Researcher: The target is a DUF1844 domain-containing protein from Thermotogaceae: MEEKKEKLSMKDLILLFFSTISARCWARLGLTEDEYGDFYQDLEEARLGIDMLDAIFNKIKGLVDEEVRREMEGVLSTLKLNYFHQYQKSKKKETKNA

The starting nanobody, numbered sequentially rather than by an antibody scheme, is: QLQLVESGGGLVQAGGSLRLSCTASGSPYWMGWFRQGPGKEREFVAHIIVSDGSTYYADSVKGRFTISRDNAKNTLYLQMNSLKSEDTAVYYCAAYPGPYSFRRVWGKGTRVTVSS

Structure prediction before any mutation:
Amino acid sequence: MEEKKEKLSMKDLILLFFSTISARCWARLGLTEDEYGDFYQDLEEARLGIDMLDAIFNKIKGLVDEEVRREMEGVLSTLKLNYFHQYQKSKKKETKNA
Amino acid sequence: QLQLVESGGGLVQAGGSLRLSCTASGSPYWMGWFRQGPGKEREFVAHIIVSDGSTYYADSVKGRFTISRDNAKNTLYLQMNSLKSEDTAVYYCAAYPGPYSFRRVWGKGTRVTVSS
């Protein structure tokens, strides 16, 4: 019996990119290993990724079910909190070195 | 795959203390506590970043609650001191199983009741 495989929707593809960008954001916050297995912080890159996740979320939030929407919002909020913390730590480090 | 089991809830008098535990079947990079009081939406309590041990708290619990993790046992703790009646809730453990998942895994919860 043959089943016709359903084509990947644009929504599914966008959610895959959201997940991938989210992972890179965690790595650029310096809080997970990057693609080379290193802990490497780059807050400008993290901010760029977070801003893009925010834009994606706002465009798609009405097109996903409630549970997915809540989880997208949840990780975005969590990334923003950790960005703020890492940014403040970097400002304190700059002040001490100055 | 990742499973979270909370324990340590119970009845405690206001001003008292209680310690919650959450055992994980893996080693996630982010773990947190949430709570849901009667008739309320689930709210953030605290989280910990496994890689550097940094912690974050909701304003309502700062100075009273301490989140910590025993990496060897894959166990998350929430030490709750100076408990108030408004802390009465079901407490949920949550984790991101990996950086490529924006969906958290949730425990079943443990009930905390703070009596006057």

Modeller: All structures and binding effects here are model predictions, and experiments might show something different.

Researcher: What does R103Y do? Binder R103 rests against target E71.

Modeller: Predicted affinity rises, making this variant the reference. Y103 keeps the E71 contact and reaches target V68, which binder F102 releases. The ring probably suits this partly nonpolar helix surface better than a flexible, charged side chain.

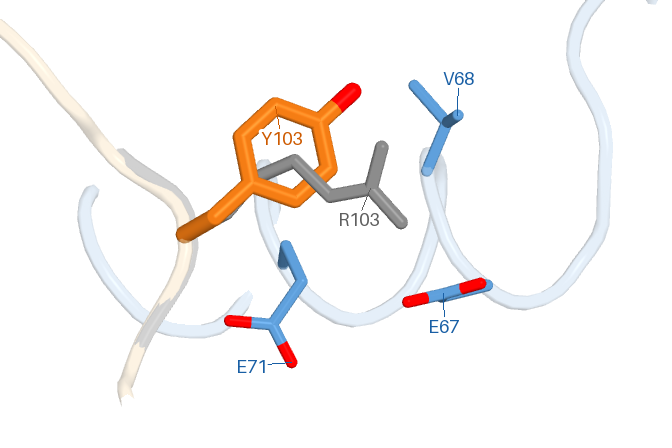
R103Y beside target E67, V68 and E71, with the old side chain gray, the new one orange and target residues blue. In every panel, a dashed line is a polar contact in that particular model; a bond that most other predictions lack is treated as absent in the text.

Researcher: Binder Y29 touches target W26 and T32 and hydrogen-bonds to W26. How does Y29F fare?

Modeller: It is favored by the calculation and joins the reference. F29 keeps both neighbors without the hydrogen bond, and binder P99 gains contact with W26. The ring seems to matter more than the hydroxyl, which may be costly to bury.

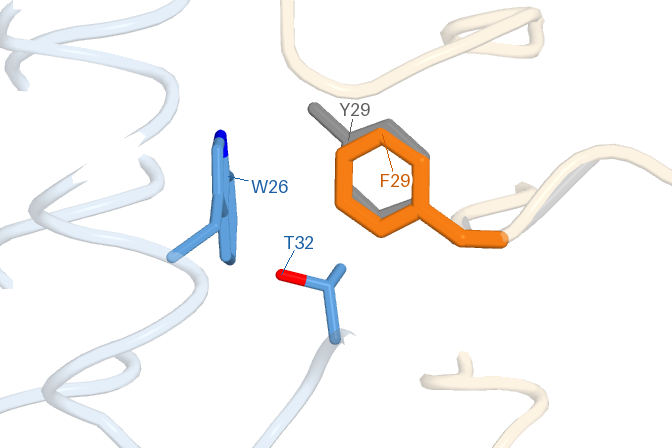
Y29F with target W26 and T32.

Researcher: What about H47Y, where the histidine hydrogen-bonds to target N82?

Modeller: Predicted affinity falls, so H47 stays. Tyrosine bonds to both T78 and N82 on the target and touches L81, so the contacts alone don't explain the drop.

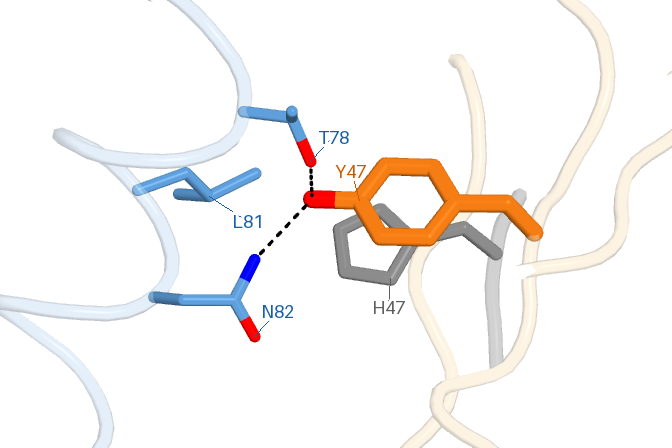
H47Y near target T78, L81 and N82.

Researcher: Binder Y96 lies against target V75 and hydrogen-bonds to its backbone. What happens with Y96G?

Modeller: It is computed to be strongly unfavorable. No reliable binding arrangement emerges, plausibly because glycine removes both the ring and its bonding hydroxyl.

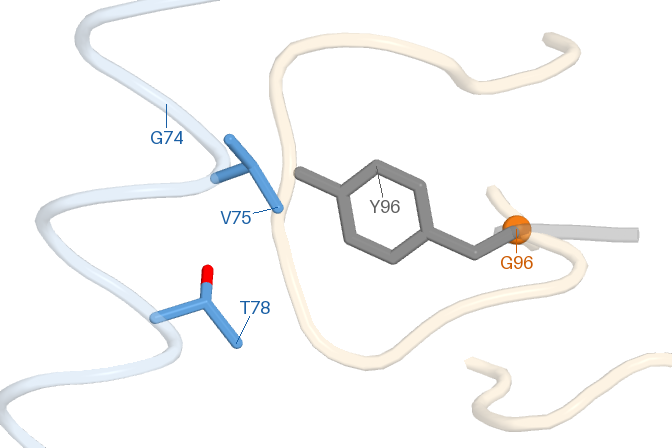
Y96G overlaid on the reference pose, with target G74, V75 and T78.

Researcher: And W30H? The binder's tryptophan contacts target W26 and T78.

Modeller: Predicted affinity falls sharply. H30 retains only W26, and hydrogen bonds from binder H47 and S51 disappear, although binder S54 gains one to target H85. The smaller ring probably cannot bridge the two target helices.

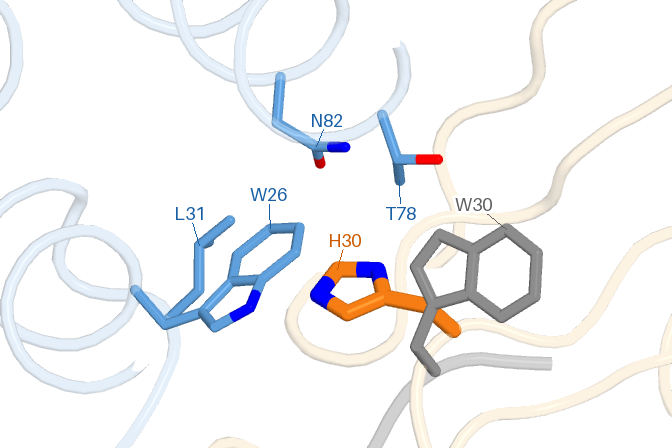
W30H among target W26, L31, T78 and N82.

Researcher: H47S+Y100V changes the histidine bonded to target N82 and a tyrosine touching target T20 and A23. What is the result?

Modeller: The pair is heavily disfavored by the calculation. S47 makes no lasting target contact, while V100 trades the tyrosine's packing for a backbone hydrogen bond to target S19. Shorter side chains may leave gaps, but neither mutation can be blamed individually.

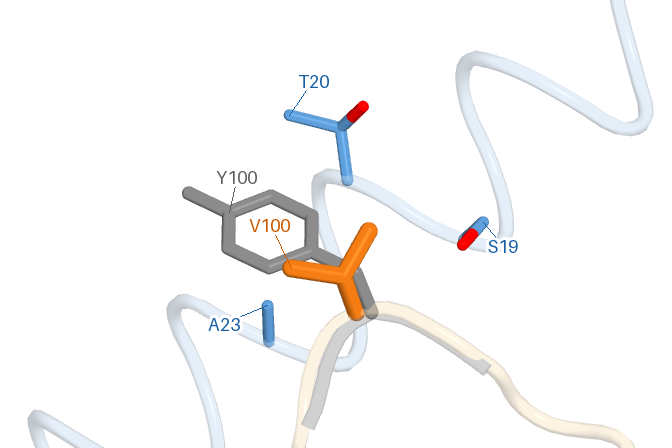
Y100V with target S19, T20 and A23.

Researcher: Y96Q puts an amide in place of the tyrosine that meets target V75 and its backbone. How does it compare?

Modeller: Predicted affinity falls far below the reference, and the binder's placement becomes uncertain. A flexible hydrogen-bonding group apparently cannot replace a hydroxyl held on a rigid ring.

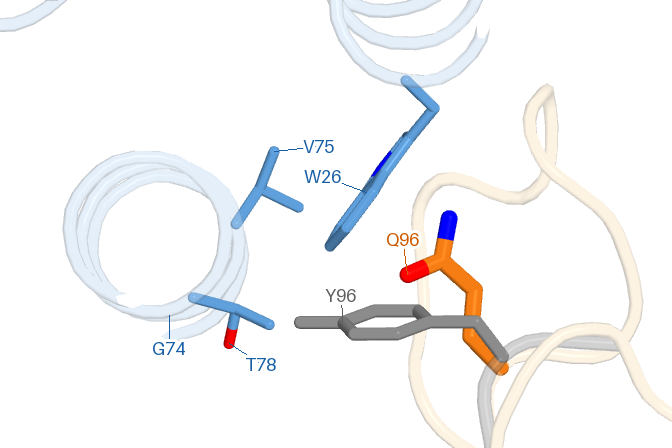
Y96Q near target W26, G74, V75 and T78.

Researcher: What about F29T+F102S? Binder F29 touches target W26 and T32, while F102 nestles among target F18, S19, E71, M72 and V75.

Modeller: This variant is computed to be very unfavorable, with no dependable model of the complex. Replacing both rings with small polar groups likely removes much nonpolar packing, though their separate costs are unresolved.

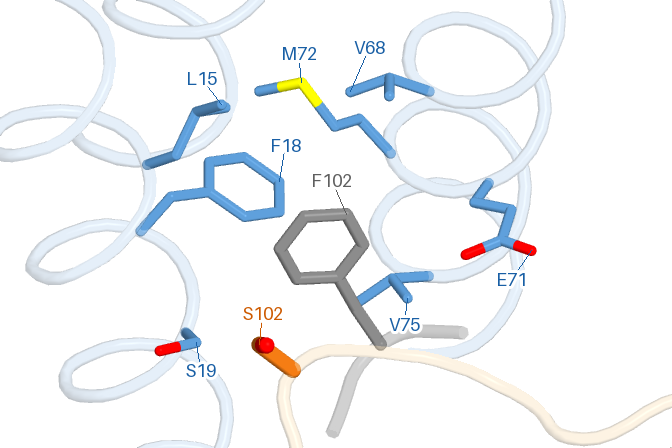
F102S among target L15, F18, S19, V68, E71, M72 and V75.

Researcher: Binder Y103 covers target V68 and E71. What does Y103L change?

Modeller: Predicted affinity is essentially unchanged, and the reference keeps Y103. Leucine touches only E71, but binder F102 regains V68 and binder R104 adds packing against E71. Those neighbors may compensate for the smaller side chain.

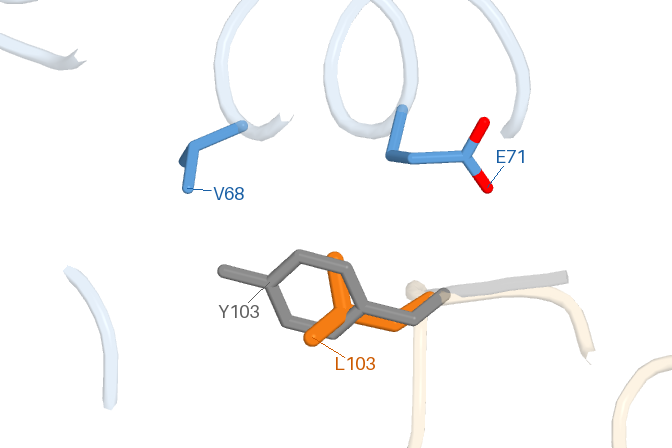
Y103L beside target V68 and E71.

Researcher: How about Y96D, at the tyrosine bonded to the backbone of target V75?

Modeller: The calculation strongly disfavors it and gives no trustworthy pose. Aspartate lacks the ring and normally cannot donate a side-chain hydrogen bond. Burying its charge beside valine could add a further penalty.

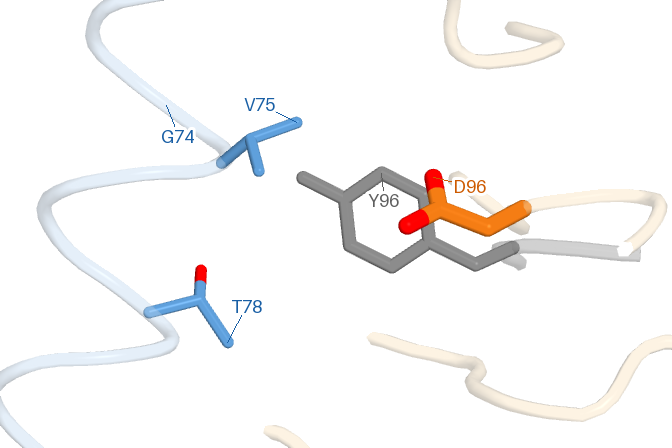
Y96D with target G74, V75 and T78.

Researcher: F102H changes the ring surrounded by target F18, S19, E71, M72 and V75. What follows?

Modeller: Predicted affinity falls steeply, and the contacts cannot be assigned with confidence. This largely hydrophobic pocket probably offers little to satisfy histidine's polar nitrogens.

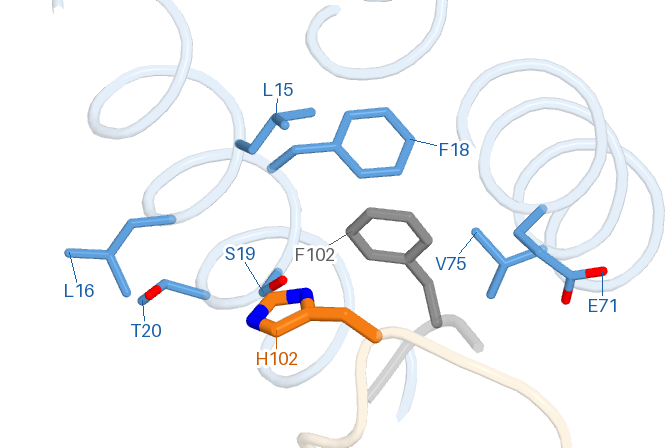
F102H overlaid on the reference pose, with target residues including F18, S19, E71 and V75.

Researcher: And S51R+Y100W? Binder S51 hydrogen-bonds to the backbone of target L31 and touches F39, while Y100 meets target T20 and A23.

Modeller: Together they are computed to be favorable, and both enter the reference. R51 loses the hydrogen bond but lies along L31 and F39, and W100 exchanges the old packing for a backbone bond to target S19. Binder H47 also gains a bond to target T78, and binder P99 reaches target T32. Better coverage of the target loop may help, but neither mutation is isolated.

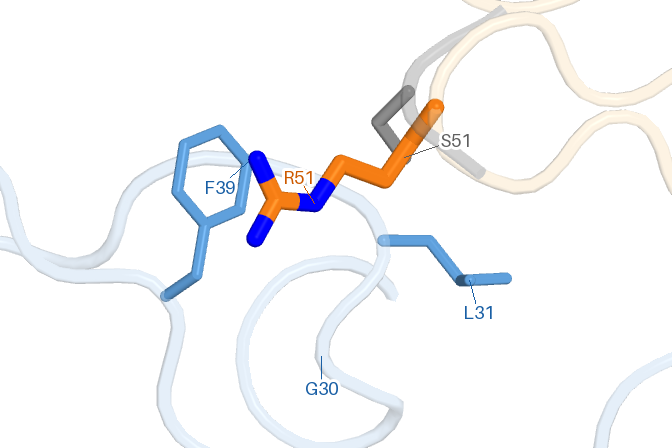
S51R beside target G30, L31 and F39.

Researcher: What does F29L do to the binder, given that F29 sits against target W26 and T32?

Modeller: Predicted affinity falls a long way, leaving no convincing docked structure. Leucine is also hydrophobic, so the site seems to call for a flat aromatic surface against W26.

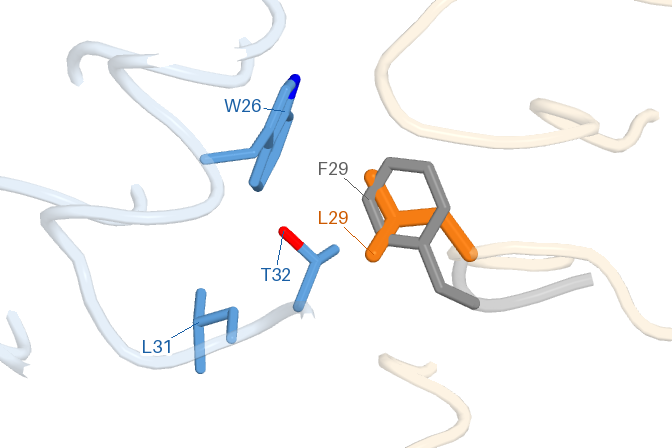
F29L near target W26, L31 and T32.

Researcher: How does Y56N+Y96H fare? Binder Y56 touches target L81, N82 and H85, hydrogen-bonding to N82. Binder Y96 now contacts target T78 as well as V75 and its backbone.

Modeller: It is strongly disfavored by the calculation. N56 keeps L81 and bonds to H85, while H96 only grazes V75. Hydrogen bonds elsewhere to target T78 and Q86 vanish too. This fits the other Y96 replacements, though Y56N may contribute.

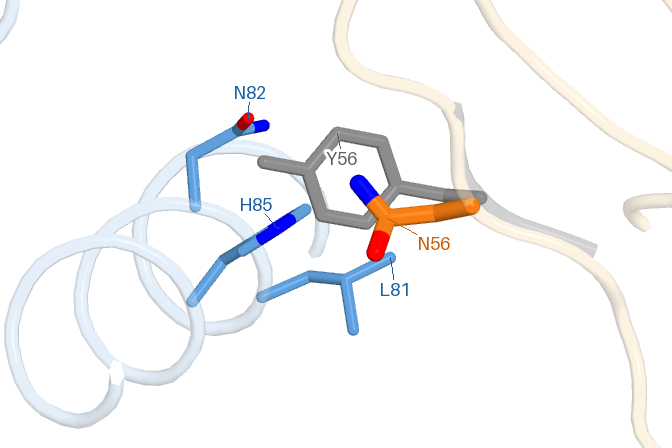
Y56N with target L81, N82 and H85.

Researcher: Binder I49 sits between target L31 and N82. What about I49F?

Modeller: It is computed to be highly unfavorable. F49 keeps those contacts and adds target W26, but binder W30 loses W26, and both W30 and H47 lose their hydrogen bonds to target T78. The larger ring probably crowds its neighbors out of position.

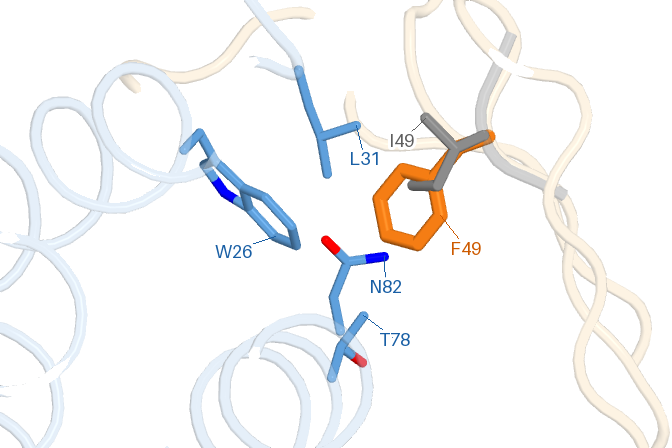
I49F among target W26, L31, T78 and N82.

Researcher: And H47T, with the histidine now bonded to target T78 and N82?

Modeller: Predicted affinity falls substantially. T47 has no stable partner on the target, and binder W30 and Y56 also lose their bonds to T78 and N82, respectively. Threonine is likely too short to support this polar network.

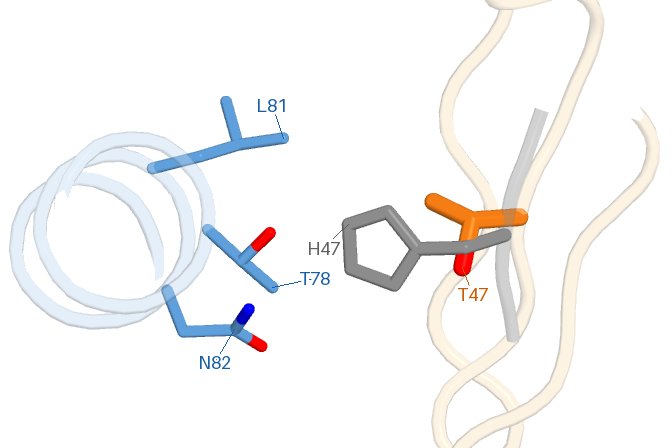
H47T beside target T78, L81 and N82.

Researcher: Which design ranks best overall?

Modeller: The reference carrying Y29F+S51R+Y100W+R103Y has a confidently modelled interface and a predicted affinity far above the start: QLQLVESGGGLVQAGGSLRLSCTASGSPFWMGWFRQGPGKEREFVAHIIVRDGSTYYADSVKGRFTISRDNAKNTLYLQMNSLKSEDTAVYYCAAYPGPWSFYRVWGKGTRVTVSS

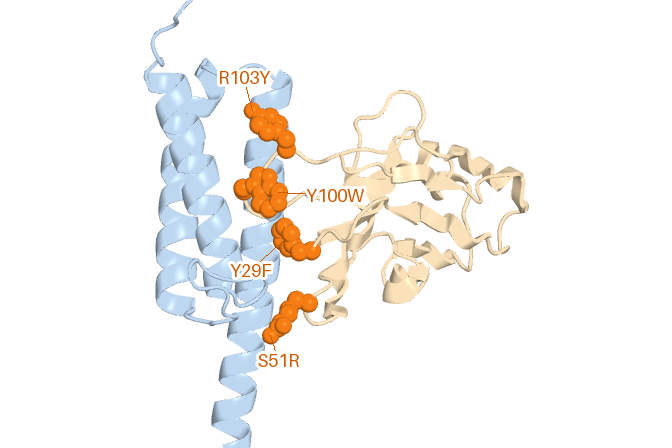
The final complex, with the target pale blue, the binder pale orange and side chains differing from the start as orange spheres.

Researcher: What does this target want from a binder?

Modeller: The predictions favor aromatic anchors on the binder: F102 in the pocket around target F18, M72 and V75, Y96 against target V75 and its backbone, F29 against target W26, and W30 spanning target W26 and T78. Beside target N82, they prefer histidine at binder position 47 and the compact isoleucine at 49.

There is more freedom at binder position 103, where tyrosine and leucine do about equally well, and R51 with W100 is favored as a pair. The calculations argue against shrinking the anchors or making them more polar, shortening H47, and adding bulk at 47 or 49, even when that bulk makes new contacts.